Reshaping a nanobody against an SseB N-terminal domain protein

The target was an SseB protein N-terminal domain-containing protein from Actinomycetes, and the sequence used may represent just one domain of it. The site was a surface of beta strands, bordered by loops and short helical segments.

Target sequence: MSYSVFVQRFAHGDAAPMDDALAQELLAPYVVRSEPEFGFVRIAASDGGRADVYASPGSLMVSRFSWGGILDVLAGLVERLDAVLLLQEGVAVLATAGQRAHLPPELQPDAVVVDLTGAAVRAVIEGL

The starting binder was a nanobody of 112 residues: EVQLVESGGGLVQAGGSLRLSCVASGISLENEILAWYRQPPGNERDWVATIMGKFALYADSVKGRFTVSRDNAKNTLYLQMNSLEPEDTATYYCWDVNHNIWGQGTLVTVSS

A model of the two together, with the target as the first chain:
Amino acid sequence: MSYSVFVQRFAHGDAAPMDDALAQELLAPYVVRSEPEFGFVRIAASDGGRADVYASPGSLMVSRFSWGGILDVLAGLVERLDAVLLLQEGVAVLATAGQRAHLPPELQPDAVVVDLTGAAVRAVIEGL
Amino acid sequence: EVQLVESGGGLVQAGGSLRLSCVASGISLENEILAWYRQPPGNERDWVATIMGKFALYADSVKGRFTVSRDNAKNTLYLQMNSLEPEDTATYYCWDVNHNIWGQGTLVTVSS
């Protein structure tokens, strides 16, 4: 399945830095391939699901992933990095209601607050 | 055959403007995550901007000067570059993230 999402932090209505070193630390146990010159890693979850991850300053772009265990990994990243999950349709998935006010205004109306689990993320994506 | 083709590069004086285009064939850009990267001479590719849905993200070095947009009817991604600086000199590439397809690049040279 060709689907892409972002793990992105926001503050004060704009994109904000993430702890990039923590992001790398959190991804490390899952890495099965790395191409550092592109900020690229391929990860695999315990259920064998895979994803391509592209790191840029303050942002992780996650592509070409199997649903299931990968969504649990993404949910954990979002929580630990104080980030939101931006779906490719432009919908932000939030762990807490308070995060809505930190989003850029154009993302606020359609943002969805969930208990941040892989299953909840999947339900939001499938409902779009 | 799926292709992304950039155009609009060239020589421009510092302070000037250019608009880059990236035209897709063989795929639709609608609903794709699309990005611009640039490769300065002798350096690695650096991220410039990404567009997803109606939302765009920009590298700090270009915020306020560059604008990414798309025209789904023309199957084209754009990068409007204003207030260009010599440090913006690079080959600019468009990238369809979902399909993992890069264009061939268009050279932008900003003279002081």

Numbering runs sequentially along each chain and follows no antibody scheme. All structures and binding changes described here were predicted by computation, and none was observed experimentally.

At the outset, the binder's CDR2 loop lay against target F6, F10 and L86. Its CDR3 met target Y54, M61 and R64 and hydrogen-bonded to S2 and Q88, while I33 in CDR1 rested on target S4, F6 and Q88. Each mutant was made from the best design so far, the incumbent, and compared with it.

The first mutant changed N to I at position 100, in CDR3. With this mutation, the predicted interaction was severely undermined. N100 had lain against target R64, whereas the mutant could not be placed reliably on the target. A branched hydrocarbon may be a poorer neighbor for arginine than a small polar amide.

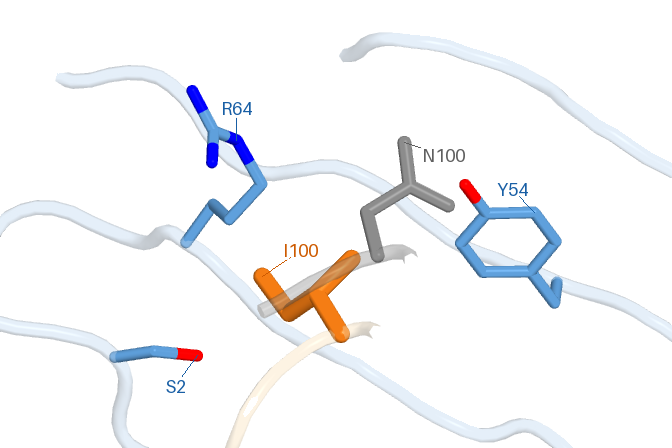
N to I at binder position 100 near target S2, Y54 and R64, with the old side chain gray, the new one orange and the target's residues blue. In every panel, a dashed line is a polar contact in that particular model; the discussion ignores those that don't recur across predictions.

The binder bearing G to H at position 53, in CDR2, outperformed the incumbent in predicted binding. Glycine, having no side chain, had only grazed target Q88. Histidine reached target E89, plausibly offering a polar partner to that acidic residue. This mutant became the incumbent.

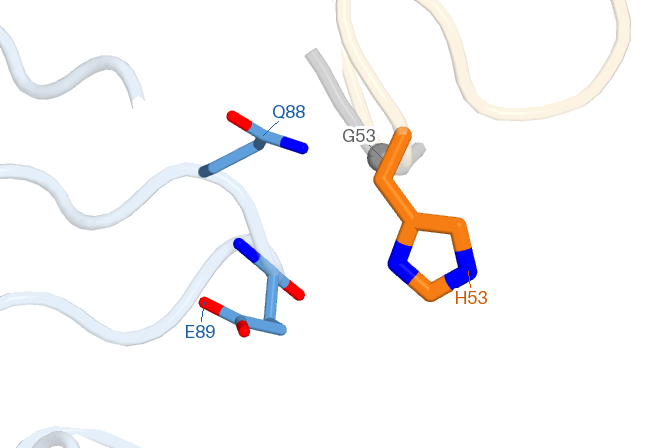
G to H at binder position 53, with target Q88 and E89.

The mutant with F to W at position 55, also in CDR2, was predicted to engage the target less strongly than the incumbent did. F55 had lain among target F10, L86, E106 and L107. Tryptophan kept the two leucines and reached F6 but left F10 and E106, suggesting that the larger ring could not sit in the same place.

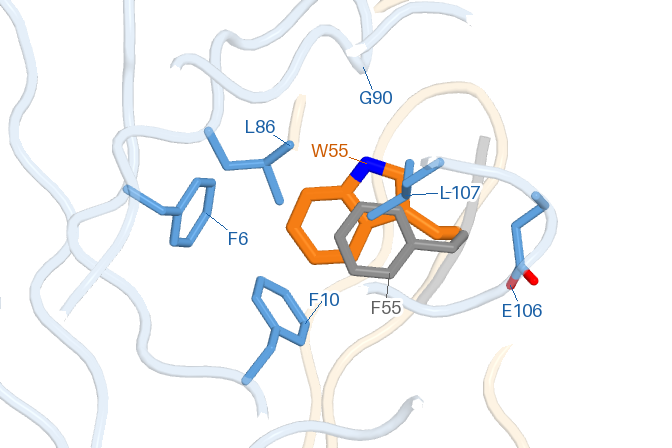
F to W at binder position 55, with target F6, F10, L86, G90, E106 and L107.

When M to V at position 52 was assessed, the mutant was predicted to bind more strongly than the incumbent. Valine retained methionine's contacts with target F6 and L86 and added Q88. Binder I33 and T50 lost touch with F6, but I33 reached target V5, H53 reached G90, and the backbone of V97 gained a hydrogen bond to S63. The shorter, less flexible side chain may have let CDR2 settle more snugly. V52 was carried forward.

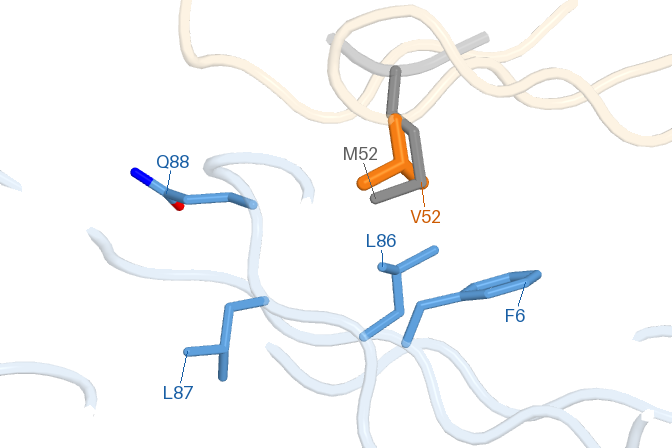
M to V at binder position 52, with target F6, L86, L87 and Q88.

Changing L to F at position 57, in CDR2, was a large loss for predicted binding. Phenylalanine kept leucine's contacts with target F6 and Q8 and added A15. However, binder F55 lost target L86, and V97 lost its hydrogen bond to S63. In this setting, the ring may have been accommodated at the expense of other contacts.

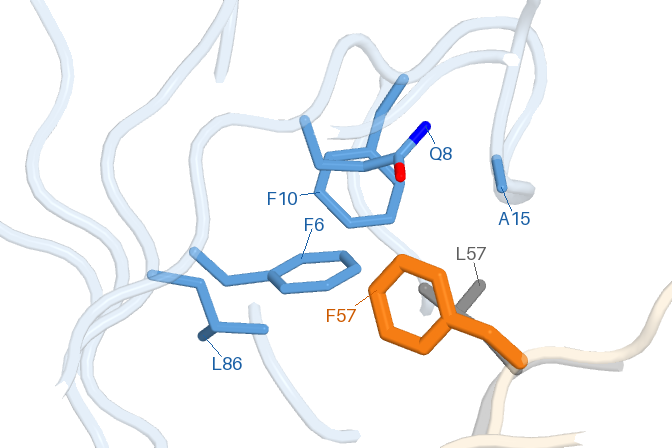
L to F at binder position 57, with target F6, Q8, F10, A15 and L86.

The next mutant combined V to F at position 52, N to Q at position 98 and N to F at position 100. Together these greatly weakened the modelled interaction, and no dependable binding arrangement emerged. V52 had nestled against target F6, L86 and Q88, N98 had hydrogen-bonded to S2, S4, Q88 and R64, and N100 had touched R64. All three replacements were larger, so crowding was plausible, but no single one could be blamed.

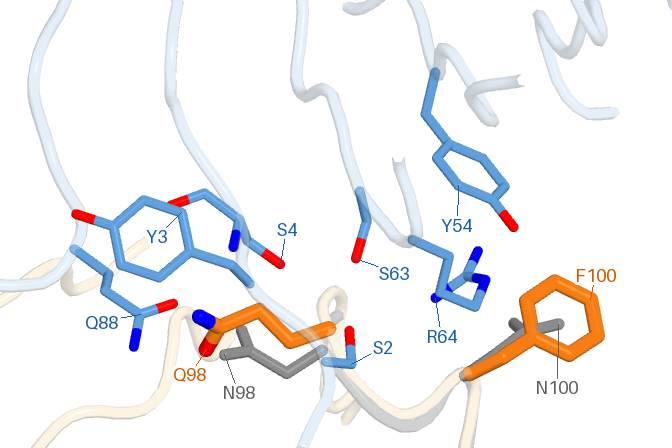
N to Q at binder position 98 and N to F at position 100, with target S2, Y3, S4, Y54, S63, R64 and Q88.

The binder carrying F to L at position 55 fell short of the incumbent in predicted binding. Leucine still touched target F10, P104, E106 and L107 but no longer reached L86, and the hydrogen bond from binder V97 to target S63 disappeared. It preserved the nonpolar character of phenylalanine but apparently filled the space less well.

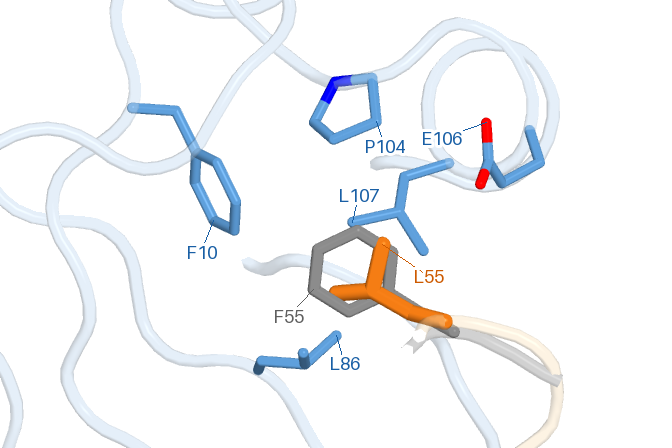
F to L at binder position 55, with target F10, L86, P104, E106 and L107.

With W to S at position 95, in CDR3, the binder was expected to engage the target far less strongly than the incumbent did. Tryptophan had covered target Y54 and M61. Serine made no lasting contact, and the binder adopted a different pose. A small hydroxyl side chain probably offered too little nonpolar surface for this patch.

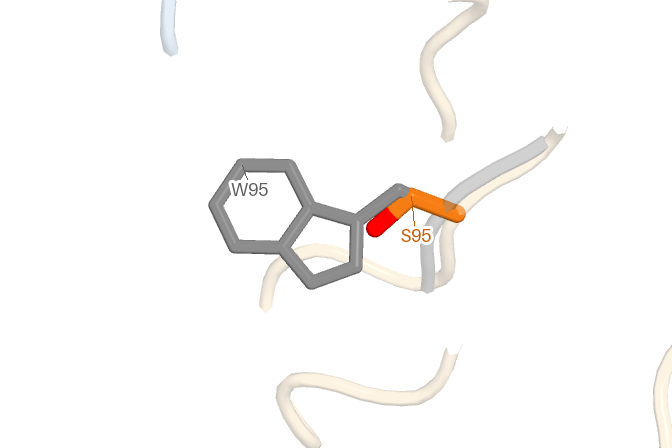
W to S at binder position 95, with no target residue drawn.

A mutant with F to H at position 55 was computed to bind far more weakly than the incumbent. Phenylalanine's contacts with target F10, L86, P104, E106 and L107 gave way to an uncertain placement of the whole binder. Histidine is also a flat ring, but its polarity likely suited these mostly nonpolar surroundings poorly.

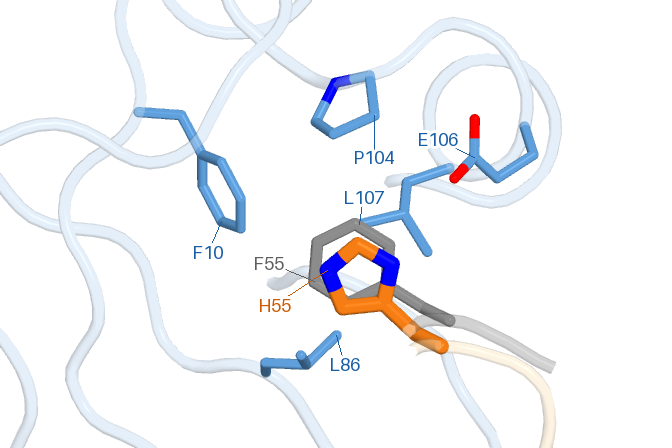
F to H at binder position 55, with target F10, L86, P104, E106 and L107.

Changing N to L at position 98, in CDR3, carried a heavy predicted cost in binding. N98 had hydrogen-bonded to target S4, Q88 and the backbone of S2, and through its own backbone to R64. The mutant found no convincing pose. Leucine resembles asparagine in size but cannot make side-chain hydrogen bonds, which pointed to the amide as the important feature.

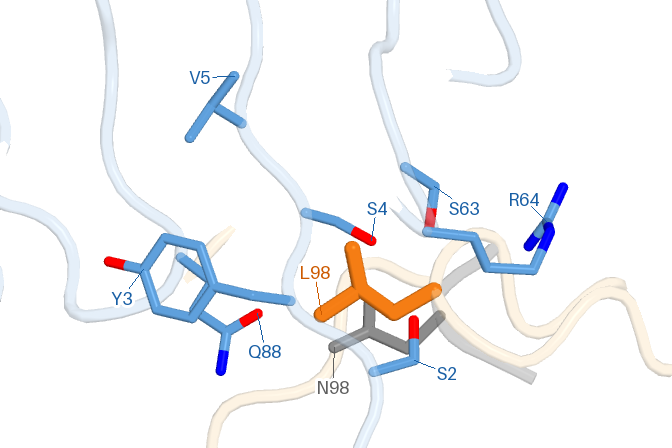
N to L at binder position 98, with target S2, Y3, S4, V5, S63, R64 and Q88.

Owing to L to Y at position 57, the predicted interaction was badly undermined. Leucine had rested on target F6 and Q8, while the tyrosine mutant could not be positioned with confidence. As with phenylalanine, a bulky ring seemed hard to accommodate in this incumbent, and the hydroxyl may have added to the difficulty.

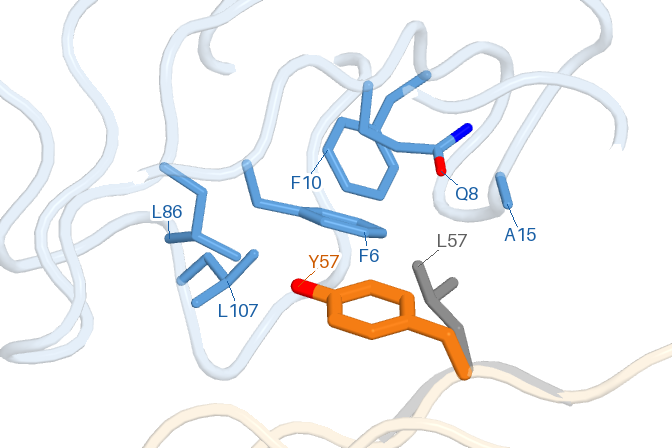
L to Y at binder position 57, with target F6, Q8, F10, A15, L86 and L107.

The binder bearing F to K at position 55 performed far below the incumbent in the predictions. Lysine might in principle have paired with target E106, but no reliable complex was obtained. Placing a charge where phenylalanine had met target F10, L86, P104 and L107 was probably too costly.

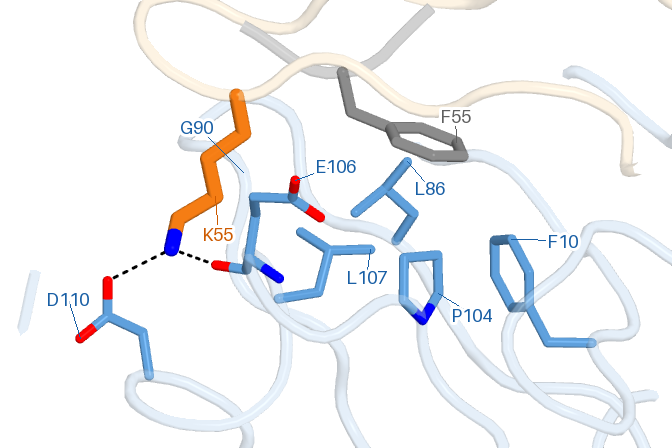
F to K at binder position 55, with target F10, L86, G90, P104, E106, L107 and D110.

The mutant with I to F at position 33, in CDR1, was predicted to engage the target about as strongly as the incumbent did. The ring kept isoleucine's contacts with target S4, V5 and Q88 and added F6 and M61. Binder T50 regained target F6, while F55 lost E106. There was evidently room for a larger residue, but the extra contacts brought no clear benefit, and I33 was retained.

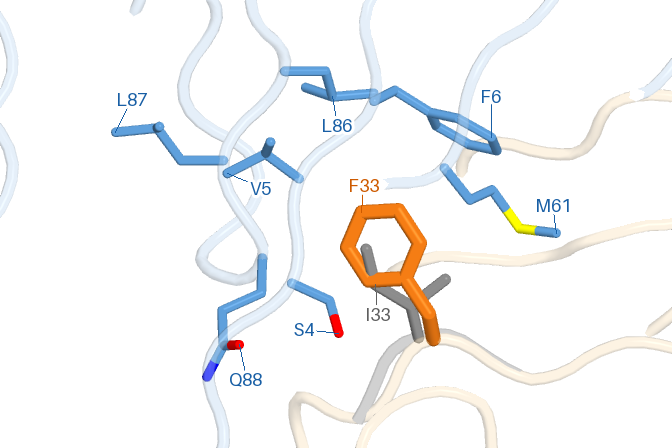
I to F at binder position 33, with target S4, V5, F6, M61, L86, L87 and Q88.

Evaluated next was V to Y at position 97, in CDR3, which gave much weaker predicted binding than the incumbent. Valine had lain against target M61, with its backbone hydrogen-bonded to S63 and R64. The mutant took a different pose, with tyrosine against target E89. The ring was probably too large to let the backbone approach those partners.

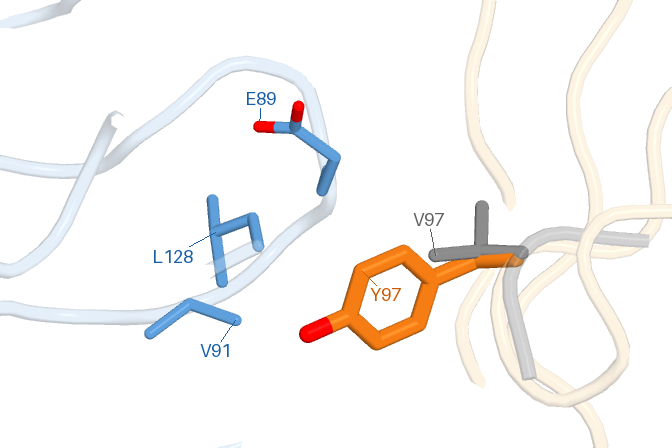
V to Y at binder position 97, with target E89, V91 and L128.

Changing V to N at position 97 was a major loss for modelled binding. The pose again changed, and asparagine merely brushed target E89, keeping none of valine's contacts. Since asparagine is fairly small, bulk could not explain both results. The position appeared to need a side chain both compact and nonpolar beside target M61.

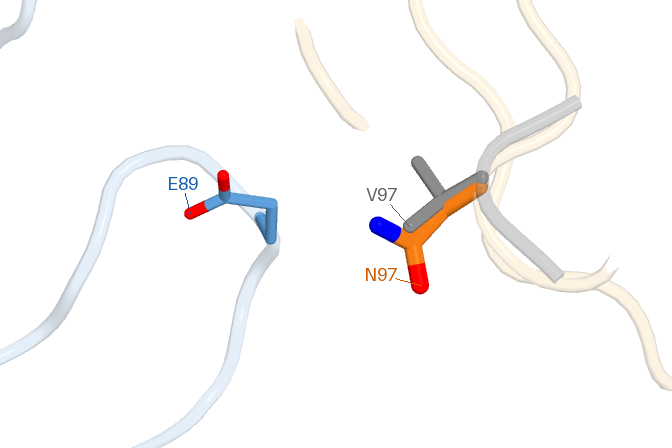
V to N at binder position 97, with target E89.

Another mutant combined H to G at position 53, L to F at position 57 and H to N at position 99. With these mutations, the predicted interaction was reinforced. The restored glycine only skimmed the target loop from Q88 to G90, where histidine had pressed on E89 and G90. F57 lay against target Q8 and L86, in place of leucine's F6 and Q8. N99 made no persistent contact, where H99 had grazed target R64. Elsewhere, binder I33 and T50 regained target F6, while F55 lost L86 and backbone hydrogen bonds from V97 to S63 and from N98 to R64 disappeared.

These contacts did not readily explain the gain, and no one mutation could take the credit. Phenylalanine at position 57 had been strongly unfavorable alone, so its effect may have depended on the other changes, perhaps through a more flexible CDR2 with glycine at 53. All three mutations passed into the new incumbent.

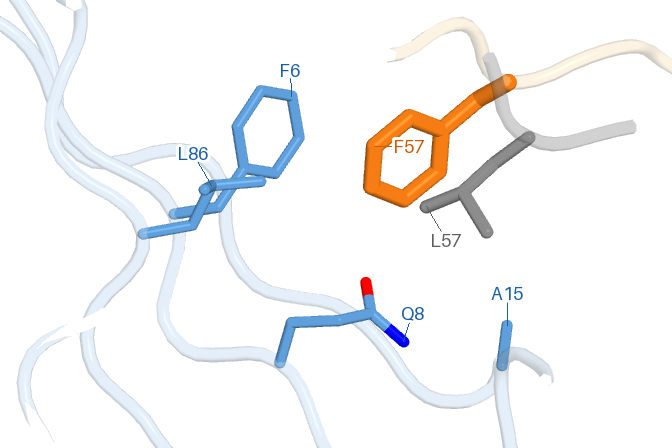
L to F at binder position 57, with target F6, Q8, A15 and L86.

The binder bearing W to L at position 95 far outperformed the incumbent in predicted binding. Leucine kept tryptophan's contact with target Y54 and gave up M61. Binder A35 and framework Y37 now reached M61, and framework R45 met target F38, although F55 lost target F10 and P104 and V97 lost its hydrogen bond to R64. Removing bulk probably let the body of the nanobody come closer, while leucine, unlike serine, still supplied a nonpolar partner for Y54. L95 was carried forward.

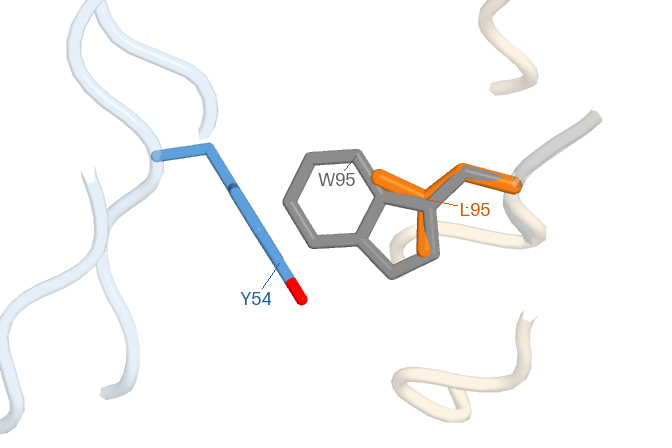
W to L at binder position 95, with target Y54.

The mutant with N to F at position 31, in CDR1, was expected to engage the target about as well as the incumbent did. N31 had made a backbone hydrogen bond to target Q88, whereas F31 only brushed Q88 and E89. The position seemed peripheral, with little to gain or lose, and asparagine stayed.

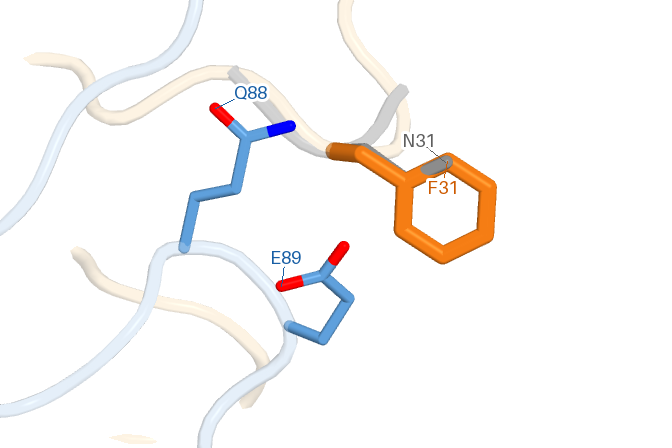
N to F at binder position 31, with target Q88 and E89.

On assessment, the mutant with F to W at position 57 was predicted to bind far less strongly than the incumbent. F57 by then touched target F6, Q8, F10, A15 and L86. Tryptophan kept all but F6 and hydrogen-bonded to Q8, while binder W47 gained target S59 and binder K63 bonded to the backbone of A15. However, binder N31 lost its bond to target Q88, I33 lost V5, and T50 lost M61. The larger ring may have tilted the binder away from the central strands.

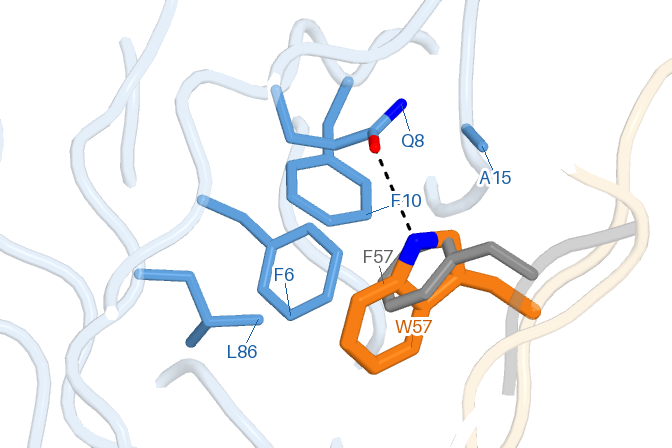
F to W at binder position 57, with target F6, Q8, F10, A15 and L86.

The best design was therefore the incumbent that acquired L95. It differed from the start by M to V at position 52, L to F at position 57, W to L at position 95 and H to N at position 99. Its interface was modelled with confidence, and its predicted binding was far stronger than that of the starting nanobody.

Final sequence: EVQLVESGGGLVQAGGSLRLSCVASGISLENEILAWYRQPPGNERDWVATIVGKFAFYADSVKGRFTVSRDNAKNTLYLQMNSLEPEDTATYYCLDVNNNIWGQGTLVTVSS

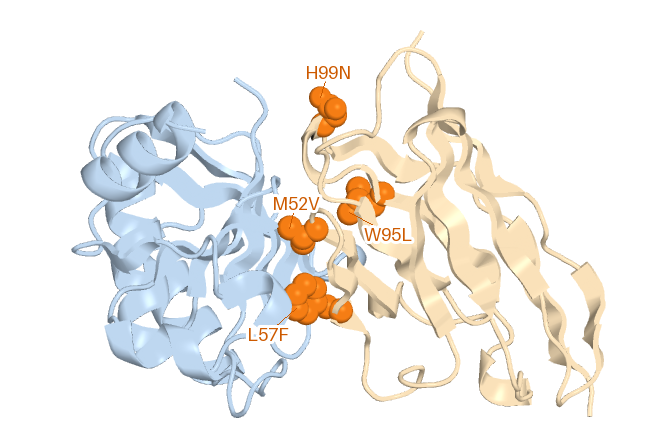
The whole final complex, with the target pale blue, the binder pale orange and the side chains that differ from the start as orange spheres.

Against this target, the predictions favored well-fitted nonpolar side chains on two patches. Around target F6, L86 and L107, they favored a compact valine at binder position 52 and phenylalanine at 55, where larger, smaller, polar and charged replacements all fared worse. Phenylalanine at 57 was favored only in the company of G53 and N99. Around target Y54 and M61, they favored leucine at binder position 95 and valine at 97, with the framework close enough to reach M61 and F38.

The polar part of the site called for asparagine at binder position 98, hydrogen-bonding to target S4 and Q88. Asparagine was also preferred to isoleucine at 100, and in the final model it bonded to target Y54. Binder positions 31 and 33 tolerated phenylalanine without profiting from it. The changes to avoid, according to the predictions, were polar side chains at 55, 95 or 97, hydrophobic ones at 98 or 100, and oversized rings at 55, 57, 95 or 97, even where they offered an extra contact.